# Fitting an antibody Fv to a YcgL domain protein

A glutamate in a loop of the YcgL domain-containing protein GPB2148_3722, from Pseudomonadota, faces two heavy-chain loops of an antibody Fv. One offers it a serine to hydrogen bond with, and the other places a second negative charge beside it.

The target sequence is: MKHLVEIFRSSRKEEMYLYVEKANGLKDVPEILMKQFGEPESVMTLVLEPTRKLARVSTAEVLEGLERNGFFLQMPPTAAELLRREGSRE

The starting Fv is: VH: QITLKESGPTLVKPTQTLTLTCTFSGFSLSTSGVIASWIRQPPGKALEWLASITSEDRKNNNPSLKSRLTVTKDTSKNQVVLTMTNMDPVDTATYYCARSLRHVLGPTGLQIWGQGTLVTVSS VL: DIQMTQSPSSLSTSVGDRVTITCRASQDIKNELAWYQQKPGKAPKLLIYAADELESGVASRFSGSGSGTDFTFTISSLQPEDVATYFCQQSYRYPWTFGQGTKLEIK

Here is the predicted structure of the unmutated complex.
């Protein structure tokens, strides 16, 4: 199943993204979540289907979130993920 | 249009400290998700990543160069500075600054490079 | 550190031919791989990022594929202006590392 998705970047947290159906926009996103997310900045629109790769989240989880809630919130990297990026400290 | 330009000395004597400045034009270093990086290439050899600094002021240096490297930025001047101590003839290379962005589809790679500056380390 | 090994080291082929270059990472880097083109005396130019995403303004004859440890870069139909050295680079973990390069020539 294909979805036309719009992805927003958070103004308050690095690498925090919000995925919505483009036709629906942000209307189903809880107000308290939008407060924590800050001013959304659209970064892209894409057709999302199960075979499309995403960087830090599974496409299946995104599609499930869109179906169940009307949005999917991608959280910032965990401390463990940031340590992975930093590699050896030598 | 976005441009990066390296500036600094082109001839350095062994043991001296090299200081290179990268000036960004058409783009702010304070932009969310920016990673500024220094890369070098000895003549005829592979590219070697040296250091990076993020918009959040996180710094990473190539451990093969240990504590010889310092990377800093001055957002008011839109500049990134590399300092490399105890220069040696093997450090002769073209030095590049480059910029990448964090992106939802994964890091963008080094999208924009400066023209590079050849630094020769010789007595 | 993550080592990036390219194959072949050099390649000589004809205009119009399909070109394939491979890059192997010494450990799983997911899709965090980029491909660059470098011509003599010039800075590298980004062609592909995230293993298979074409950079804006780059010709559609260039493509990338793969994930994990094995990656492939393809030029579907070689053009004269594609004579260059090509590098892969991982950004999964610091230090970021480059492949040793593949020199592409036209015979």
């Amino acid at each position: 199943m294909k979805h036309l998705v719009e992805i927003f970047r958070s103004s308050r947290k690095e690498e925090m993204y919000l995925y919505v159906e483009k036709a629906n926009g942000l209307k189903d996103v809880p107000e308290i979540l939008m407060k924590q997310f800050g001013e959304p900045e659209s970064v892209m629109t894409l057709v999302l289907e199960p075979t499309r790769k995403l960087a830090r989240v599974s496409t299946a989880e995104v599609l499930e979130g869109l179906e169940r809630n009307g949005f999917f919130l991608q959280m910032p990297p965990t401390a463990a993920e940031l340590l992975r990026r930093e590699g050896s400290r030598e | 249009q976005i441009t990066l330009k390296e500036s600094g000395p082109t001839l350095v004597k062994p043991t001296q400290t090299l200081t290179l400045t990268c000036t960004f034009s058409g783009f702010s270093l304070s932009t969310s998700g920016v990673i500024a990086s220094w890369i070098r290439q000895p003549p005829g050899k592979a590219l070697e990543w040296l250091a990076s600094i993020t918009s959040e002021d996180r710094k990473n240096n190539n451990p093969s160069l240990k504590s010889r490297l310092t990377v800093t930025k001055d957002t008011s001047k839109n500049q990134v500075v590399l300092t490399m101590t105890n220069m040696d003839p093997v450090d002769t290379a073209t030095y590049y600054c480059a910029r990448s962005l964090r992106h939802v589809l994964g890091p963008t790679g080094l999208q924009i490079w400066g023209q590079g500056t050849l630094v020769t380390v010789s007595s | 550190d993550i080592q990036m090994t390219q194959s072949p080291s050099s390649l000589s082929t004809s205009v119009g031919d399909r070109v394939t270059i491979t890059c192997r990472a010494s450990q799983d880097i997911k899709n965090e791989l980029a491909w660059y083109q470098q011509k003599p005396g010039k800075a590298p130019k980004l062609l592909i990022y995230a293993a298979d995403e074409l950079e804006s303004g780059v010709a559609s004859r260039f493509s990338g594929s793969g994930s994990g440890t094995d990656f492939t870069f393809t030029i579907s139909s070689l053009q004269p202006e594609d004579v260059a050295t090509y590098f892969c680079q991982q950004s999964y973990r610091y230090p970021w590392t480059f492949g040793q390069g593949t020199k592409l020539e036209i015979k």

That glutamate is target Glu14. Nearby, the Fv's CDR-H3 loop lies against target Ile7, Tyr17 and Met44, while CDR-L3 meets the helix carrying target Arg84 and Arg85. Fv residues are labelled heavy or light and numbered sequentially along each chain. All structures and binding changes here are computed predictions rather than measurements. Each step mutates the working design, the best one found up to that point.

## Step 1: heavy p.Gly33Lys

Heavy Gly33, in CDR-H1, only grazes target Glu14. Relative to the working design, the lysine variant probably binds about the same, and it is not kept. The lysine finds no lasting partner despite the nearby acid, and three CDR-L3 residues lose contacts. Opposite charges in the same neighborhood do not necessarily pair.

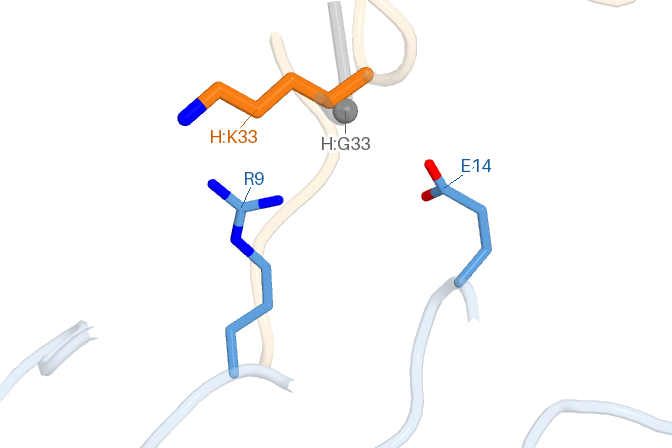
Heavy p.Gly33Lys is shown with the old residue in gray, the new side chain in orange, and target Arg9 and Glu14 in blue. These views use one predicted model apiece and draw its polar contacts as dashes; only those that persist from model to model count as bonds in the text.

## Step 2: heavy p.Ser32His/heavy p.Val104Tyr/light p.Tyr94Gln

Heavy Ser32 hydrogen bonds to target Glu14, and heavy Val104 rests on target Ile7, Tyr17 and Met44. Light Tyr94 touches target Arg85 and Glu86, pairing backbones with the arginine. The variant's affinity is estimated to be lower than the working design's, so it is set aside. No reliable pose emerges, and the loss cannot be assigned to any one mutation.

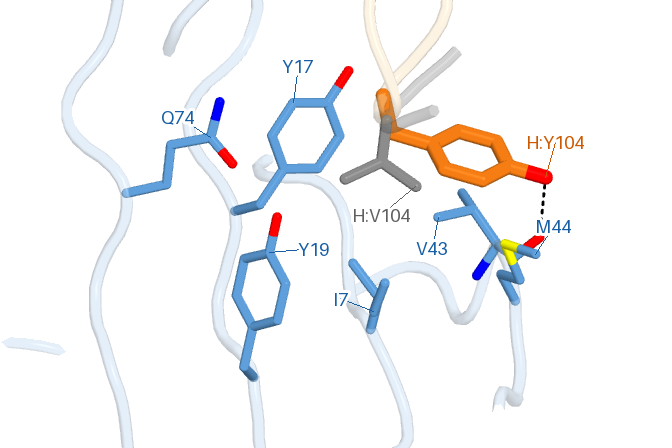
Heavy p.Val104Tyr appears with target Ile7, Tyr17, Tyr19, Val43, Met44 and Gln74.

## Step 3: heavy p.Glu56Asp

Heavy Glu56, in CDR-H2, is the acid pressed against target Glu14. Were the Fv to take on aspartate here, the predicted result would be improved binding, and the mutation is carried forward. Aspartate still touches the like-charged Glu14. Heavy Ser32 gains a backbone hydrogen bond to target Arg9, while heavy Arg102 trades its salt bridge with target Glu15 for contact with target Arg85. The shorter side chain may let the neighboring loops settle more comfortably.

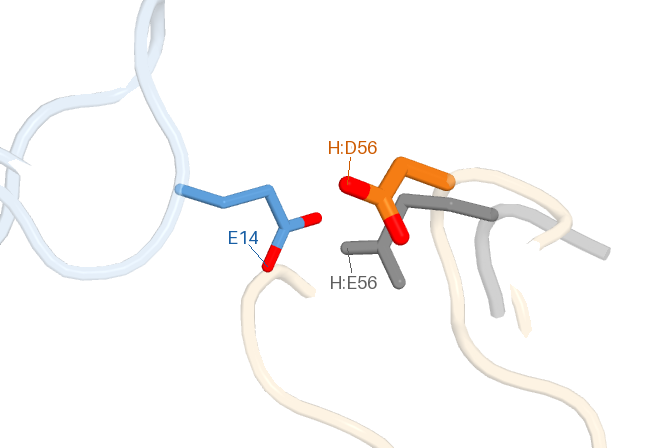
Heavy p.Glu56Asp appears beside target Glu14.

## Step 4: heavy p.Gly106Trp

Heavy Gly106, in CDR-H3, brushes target Ala55. With tryptophan in its place, predicted binding is greatly reduced, and glycine stays. The variant cannot be placed on the target with confidence. Possibly the indole has no room, or the loop needs glycine's flexibility.

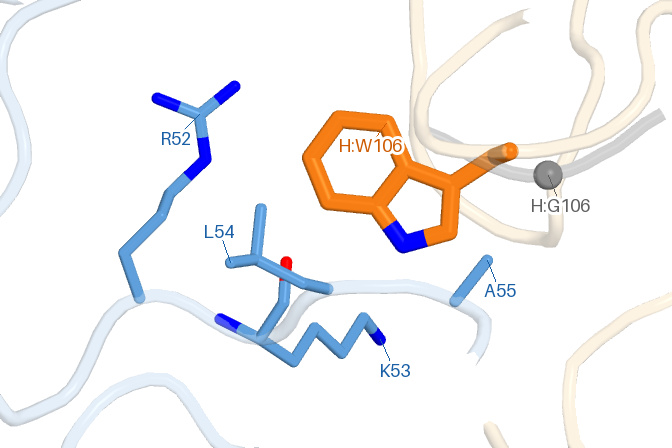
Heavy p.Gly106Trp is overlaid on the earlier pose with target Arg52, Lys53, Leu54 and Ala55.

## Step 5: heavy p.His103Asn

Heavy His103, in CDR-H3, makes only glancing contact with target Tyr17 and Met44. On evaluation, the asparagine variant is predicted to bind much more strongly, and it becomes the working design. Asparagine sits against Met44, and neighboring heavy Val104 gains a backbone-to-backbone hydrogen bond with target Ala55. The smaller residue seems to help the loop seat closely enough for the main chains to pair.

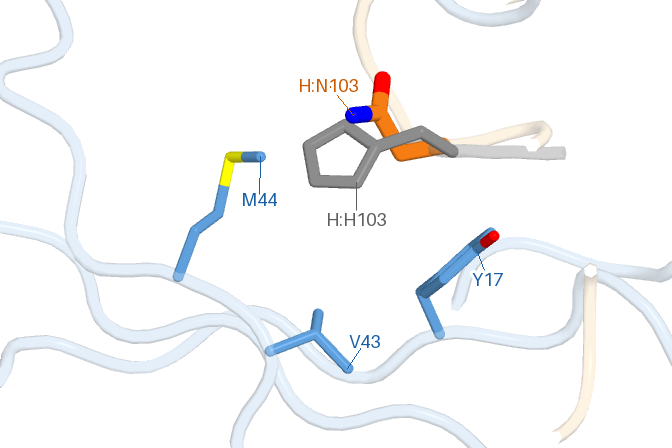
Heavy p.His103Asn appears with target Tyr17, Val43 and Met44.

## Step 6: heavy p.Ser32Asn/light p.Asn31Ser/light p.Glu53Tyr

Heavy Ser32 hydrogen bonds to target Arg9 and Glu14. Light Asn31, in CDR-L1, has no consistent partner, and light Glu53, in CDR-L2, now scarcely reaches target Arg52. As long as all three mutations are included, the Fv is expected to outbind the working design, and they are adopted together.

Heavy Asn32 keeps the backbone bond to Arg9, touches Glu14 and adds a hydrogen bond to the backbone of target Ser10. Light Ser31 skims target Lys53, light Tyr53 lies against target Met44, and the unchanged light Asp52 forms a salt bridge with Arg52. An aromatic ring suits methionine's polarizable side chain, but any of these changes could contribute.

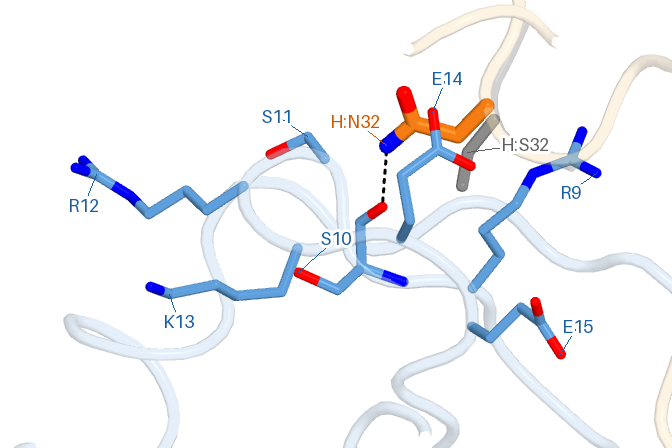
Heavy p.Ser32Asn appears with target residues Arg9 through Glu15.

## Step 7: light p.Asp52Gln

Light Asp52, in CDR-L2, holds that salt bridge with target Arg52. Relative to the working design, the glutamine variant is predicted to bind far worse, and it is dropped. Its pose is uncertain. A neutral amide cannot replace the ion pair, though the extra length may matter as well as the charge.

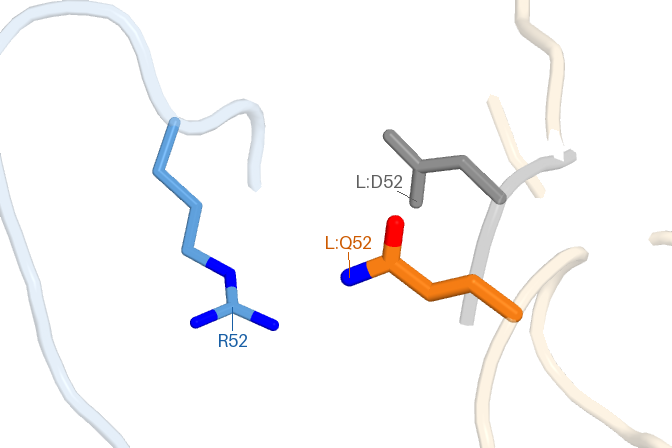
Light p.Asp52Gln appears beside target Arg52.

## Step 8: heavy p.Ser55Asn

Heavy Ser55, in CDR-H2, hydrogen bonds to target Glu14. The asparagine variant's affinity is estimated to be much lower, so serine remains. The hydrogen bond survives and light Tyr53 reaches target Leu46, but heavy Arg102, heavy Asn103 and light Tyr92 lose interactions with target Arg85, Met44 and Arg84, respectively. Accommodating a larger side chain may strain the rest of the interface.

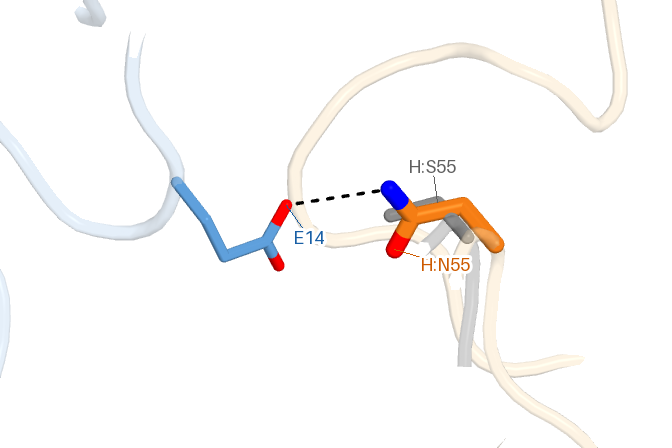
Heavy p.Ser55Asn appears beside target Glu14.

## Step 9: heavy p.Val104Trp

Heavy Val104 nestles among target Ile7, Tyr17, Tyr19 and Leu54, its backbone bonded to target Ala55. Were tryptophan to replace it, a large loss of binding would be expected, and the working design keeps valine. No dependable pose is found. The hydrophobic patch probably fits a compact side chain better than a bulky ring.

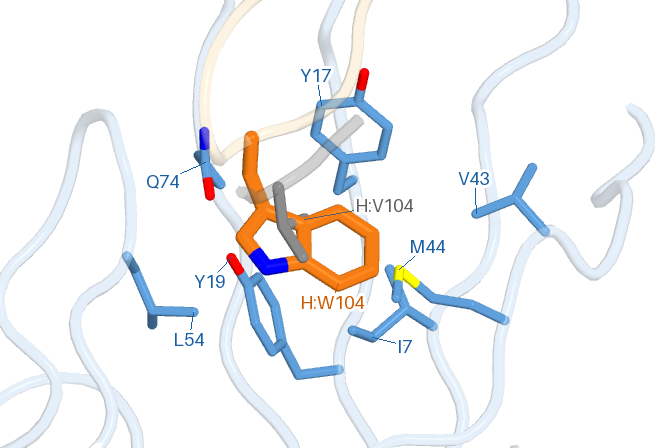
Heavy p.Val104Trp is overlaid on the earlier pose with target Ile7, Tyr17, Tyr19, Val43, Met44, Leu54 and Gln74.

## Step 10: heavy p.Arg58Tyr/heavy p.Val104Tyr/light p.Tyr92Asn

Heavy Arg58, in CDR-H2, touches target Leu82 and forms a salt bridge with target Glu86. Heavy Val104 occupies the hydrophobic patch, and light Tyr92 holds target Arg84 through packing and a backbone hydrogen bond. With these mutations applied, modelled binding is sharply reduced, and none is kept. The pose is unresolved and the effects are inseparable, although every variant so far with an aromatic residue at heavy 104 fares poorly.

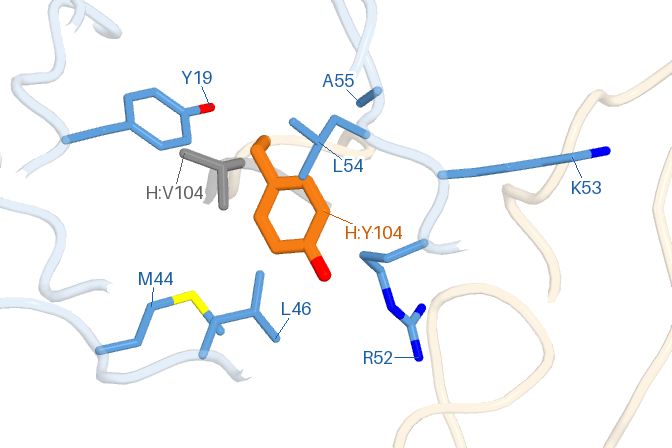
Heavy p.Val104Tyr is overlaid on the earlier pose with target Tyr19, Met44, Leu46 and Arg52 through Ala55.

## Step 11: light p.Asp52Gly

This mutation removes the light Asp52 side chain that pairs with target Arg52. Once evaluated, the variant is predicted to bind much more weakly than the working design and is discarded. Its placement is too uncertain to read contacts from, but loss of the salt bridge and a looser loop are plausible causes.

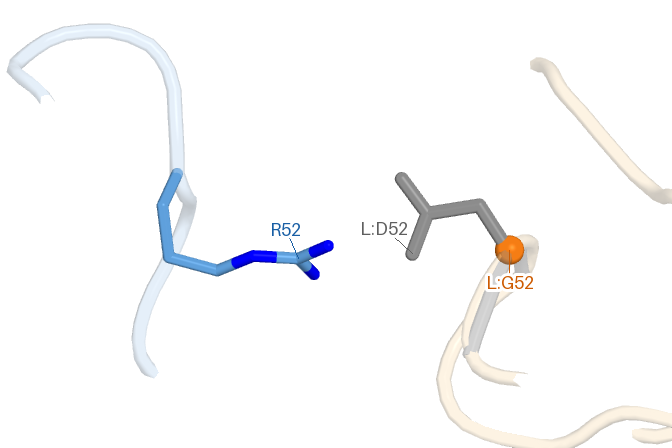
Light p.Asp52Gly is overlaid on the earlier pose with target Arg52.

## Step 12: heavy p.Asn32His

Heavy Asn32 hydrogen bonds to target Arg9 and Ser10 and touches target Glu14. With histidine included, the Fv is expected to track the working design closely, so asparagine stays. Histidine preserves those contacts and adds packing against target Arg9 and Ser11, while heavy Leu105 leaves target Met44. The gains and the loss may cancel.

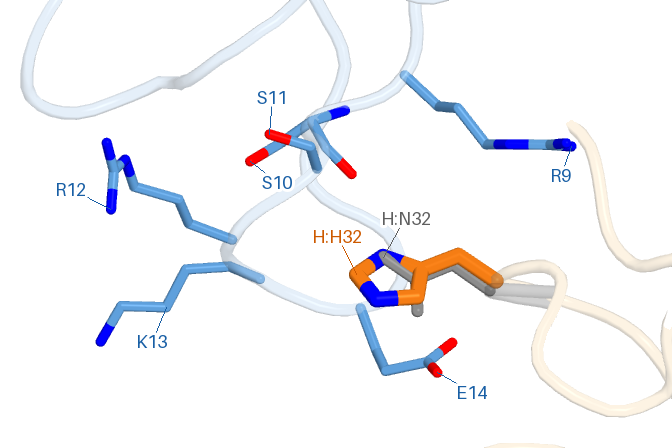
Heavy p.Asn32His appears with target residues Arg9 through Glu14.

## Step 13: light p.Asp52Glu

Light Asp52, the partner of target Arg52, grows by one methylene and keeps its charge. Relative to the working design, the variant's computed binding is far worse, and it is not adopted. The salt bridge persists, light Tyr53 also bonds to Arg52, and heavy Arg102 pairs with target Glu14 and Glu15. However, Arg102 loses its backbone bond to target Tyr17 and its packing against target Arg85, and heavy Asn103 comes away from target Met44. Charge alone appears insufficient, and aspartate may set the spacing that keeps CDR-H3 seated.

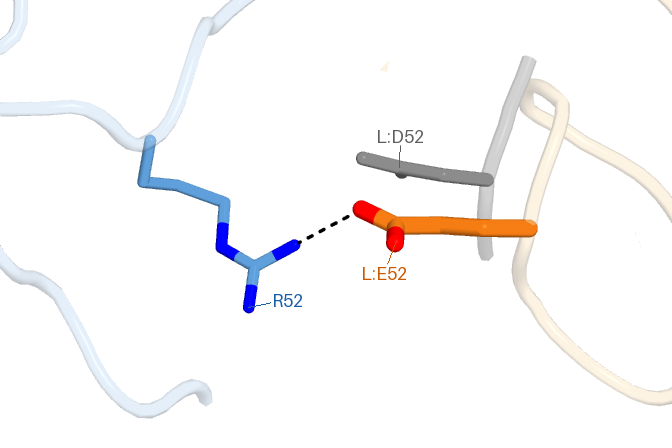
Light p.Asp52Glu appears beside target Arg52.

## Step 14: heavy p.Gly33Tyr

Heavy Gly33 now hydrogen bonds through its backbone to target Glu14. The tyrosine variant's affinity is estimated to be far below the working design's, and glycine is retained. Tyrosine instead touches target Arg9 and hydrogen bonds to target Glu41. Heavy Asn32 loses its bonds to target Arg9 and Ser10, and heavy Asn103 leaves target Met44. Since lysine is tolerated in the starting design, the cost may reflect the rigid ring or the bonds this loop has acquired since.

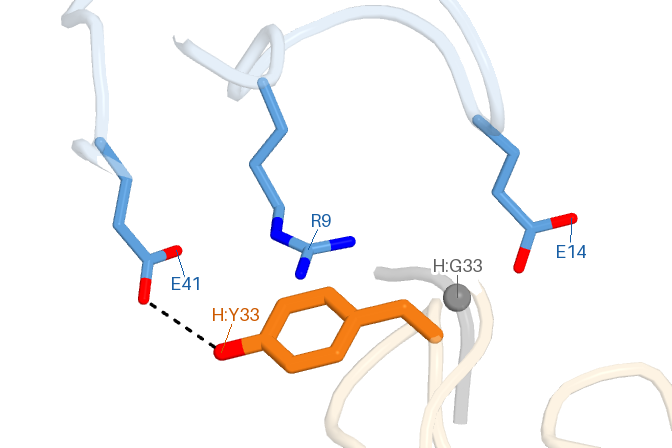
Heavy p.Gly33Tyr appears with target Arg9, Glu14 and Glu41.

## Step 15: heavy p.Asn32Ser/heavy p.Asp56Arg/light p.Arg93Glu

Heavy Asn32 bonds to target Arg9 and Ser10, heavy Asp56 abuts target Glu14, and light Arg93 bonds to the backbone of target Arg84. Were the Fv to take on all three mutations, the predicted result would be a large loss of binding, so they are left out.

Heavy Ser32 bonds to the backbone of target Glu15 in place of Ser10. Heavy Arg56 forms salt bridges with Glu14 and Glu15 but approaches the positive target Arg85. Light Glu93 has no stable contact, and its neighbors lose their backbone bonds to the target helix. This loosening of CDR-L3 may outweigh the new ion pairs, though no single mutation can be blamed.

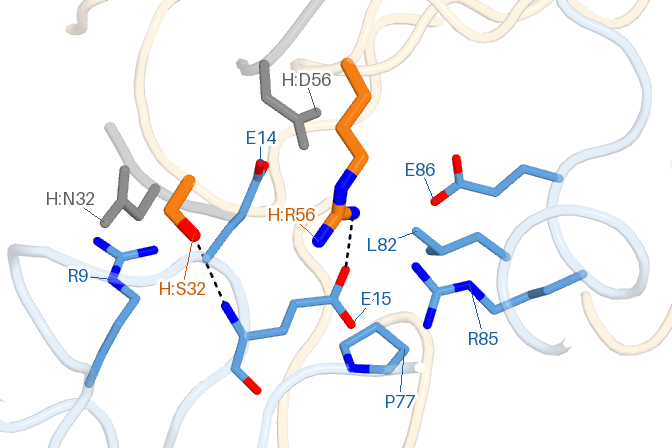
Heavy p.Asn32Ser/heavy p.Asp56Arg appears with target Arg9, Glu14, Glu15, Pro77, Leu82, Arg85 and Glu86.

## Step 16: heavy p.Arg58Ile

Heavy Arg58 lies along target Leu82 and pairs with target Glu86, despite the nearby target Arg89. With isoleucine substituted, predicted binding is greatly reduced, and arginine stays. Isoleucine makes no sustained contact, the Fv shifts, and light Tyr92 releases target Arg84. New salt bridges from heavy Arg102 to target Glu14 and Glu15 do not compensate. Arginine's reach and charge probably anchor the Fv to the helix.

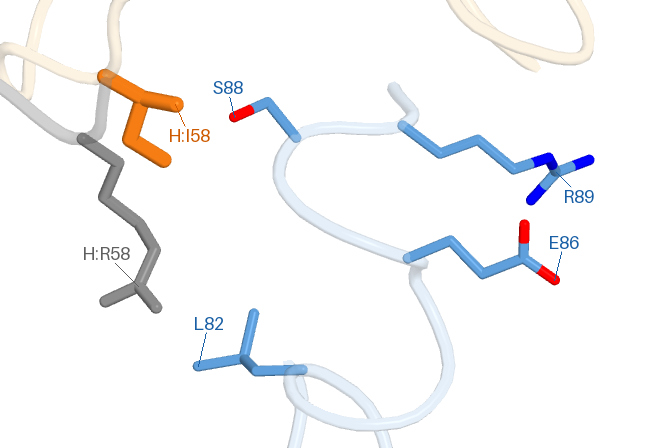
Heavy p.Arg58Ile appears with target Leu82, Glu86, Ser88 and Arg89.

## Step 17: heavy p.Ser55Lys

Heavy Ser55, hydrogen bonded to target Glu14, gives way to a long, positive side chain. This variant is predicted to bind more weakly than the working design and is not kept. Lysine only grazes Glu14, although heavy Arg102 gains a salt bridge with target Glu15 and light Tyr53 touches target Leu46. Like asparagine, lysine seems too large for the spacing that serine fits.

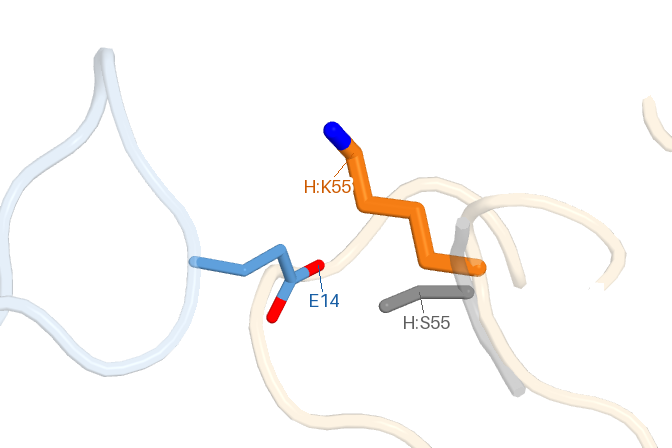
Heavy p.Ser55Lys appears beside target Glu14.

## The final design

The best design overall comes from step 6 and is predicted to bind far better than the starting Fv, with a confidently modelled interface. It carries heavy p.Ser32Asn/p.Glu56Asp/p.His103Asn and light p.Asn31Ser/p.Glu53Tyr.

Its sequence is: VH: QITLKESGPTLVKPTQTLTLTCTFSGFSLSTNGVIASWIRQPPGKALEWLASITSDDRKNNNPSLKSRLTVTKDTSKNQVVLTMTNMDPVDTATYYCARSLRNVLGPTGLQIWGQGTLVTVSS VL: DIQMTQSPSSLSTSVGDRVTITCRASQDIKSELAWYQQKPGKAPKLLIYAADYLESGVASRFSGSGSGTDFTFTISSLQPEDVATYFCQQSYRYPWTFGQGTKLEIK

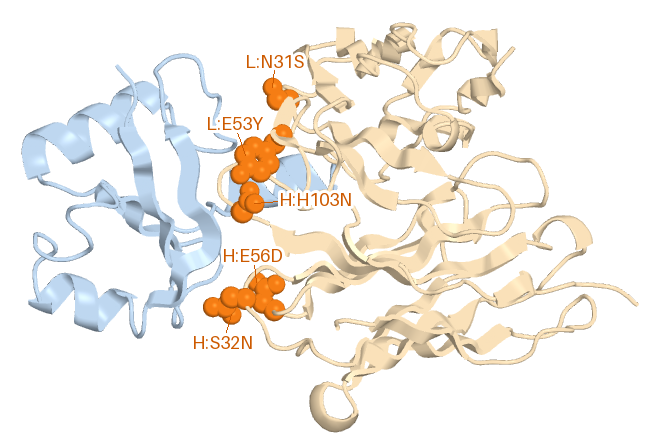
The final complex shows the target in pale blue and the Fv in pale orange, with side chains that differ from the start as orange spheres.

## What this target wants from a binder

On the target's hydrophobic patch, the predictions favor a compact CDR-H3: asparagine at heavy 103 against target Met44, valine at heavy 104 with its backbone paired to target Ala55, and glycine at heavy 106. Light Tyr53 also covers Met44, though its benefit is not tested alone.

Around target Glu14, they favor small residues, namely heavy Gly33 and Ser55 as hydrogen bond donors and aspartate over glutamate at heavy 56. Heavy 32 accepts asparagine or histidine. Two salt bridges appear to anchor the flanks, light Asp52 to target Arg52 and heavy Arg58 to target Glu86, while light Tyr92, Arg93 and Tyr94 hydrogen bond along the target helix.

The predictions argue against large aromatic residues at heavy 33, 104 and 106, longer side chains at heavy 55 and light 52, and removal of either anchoring charge. They also suggest that an added salt bridge is a poor trade when it costs backbone hydrogen bonds and close packing elsewhere.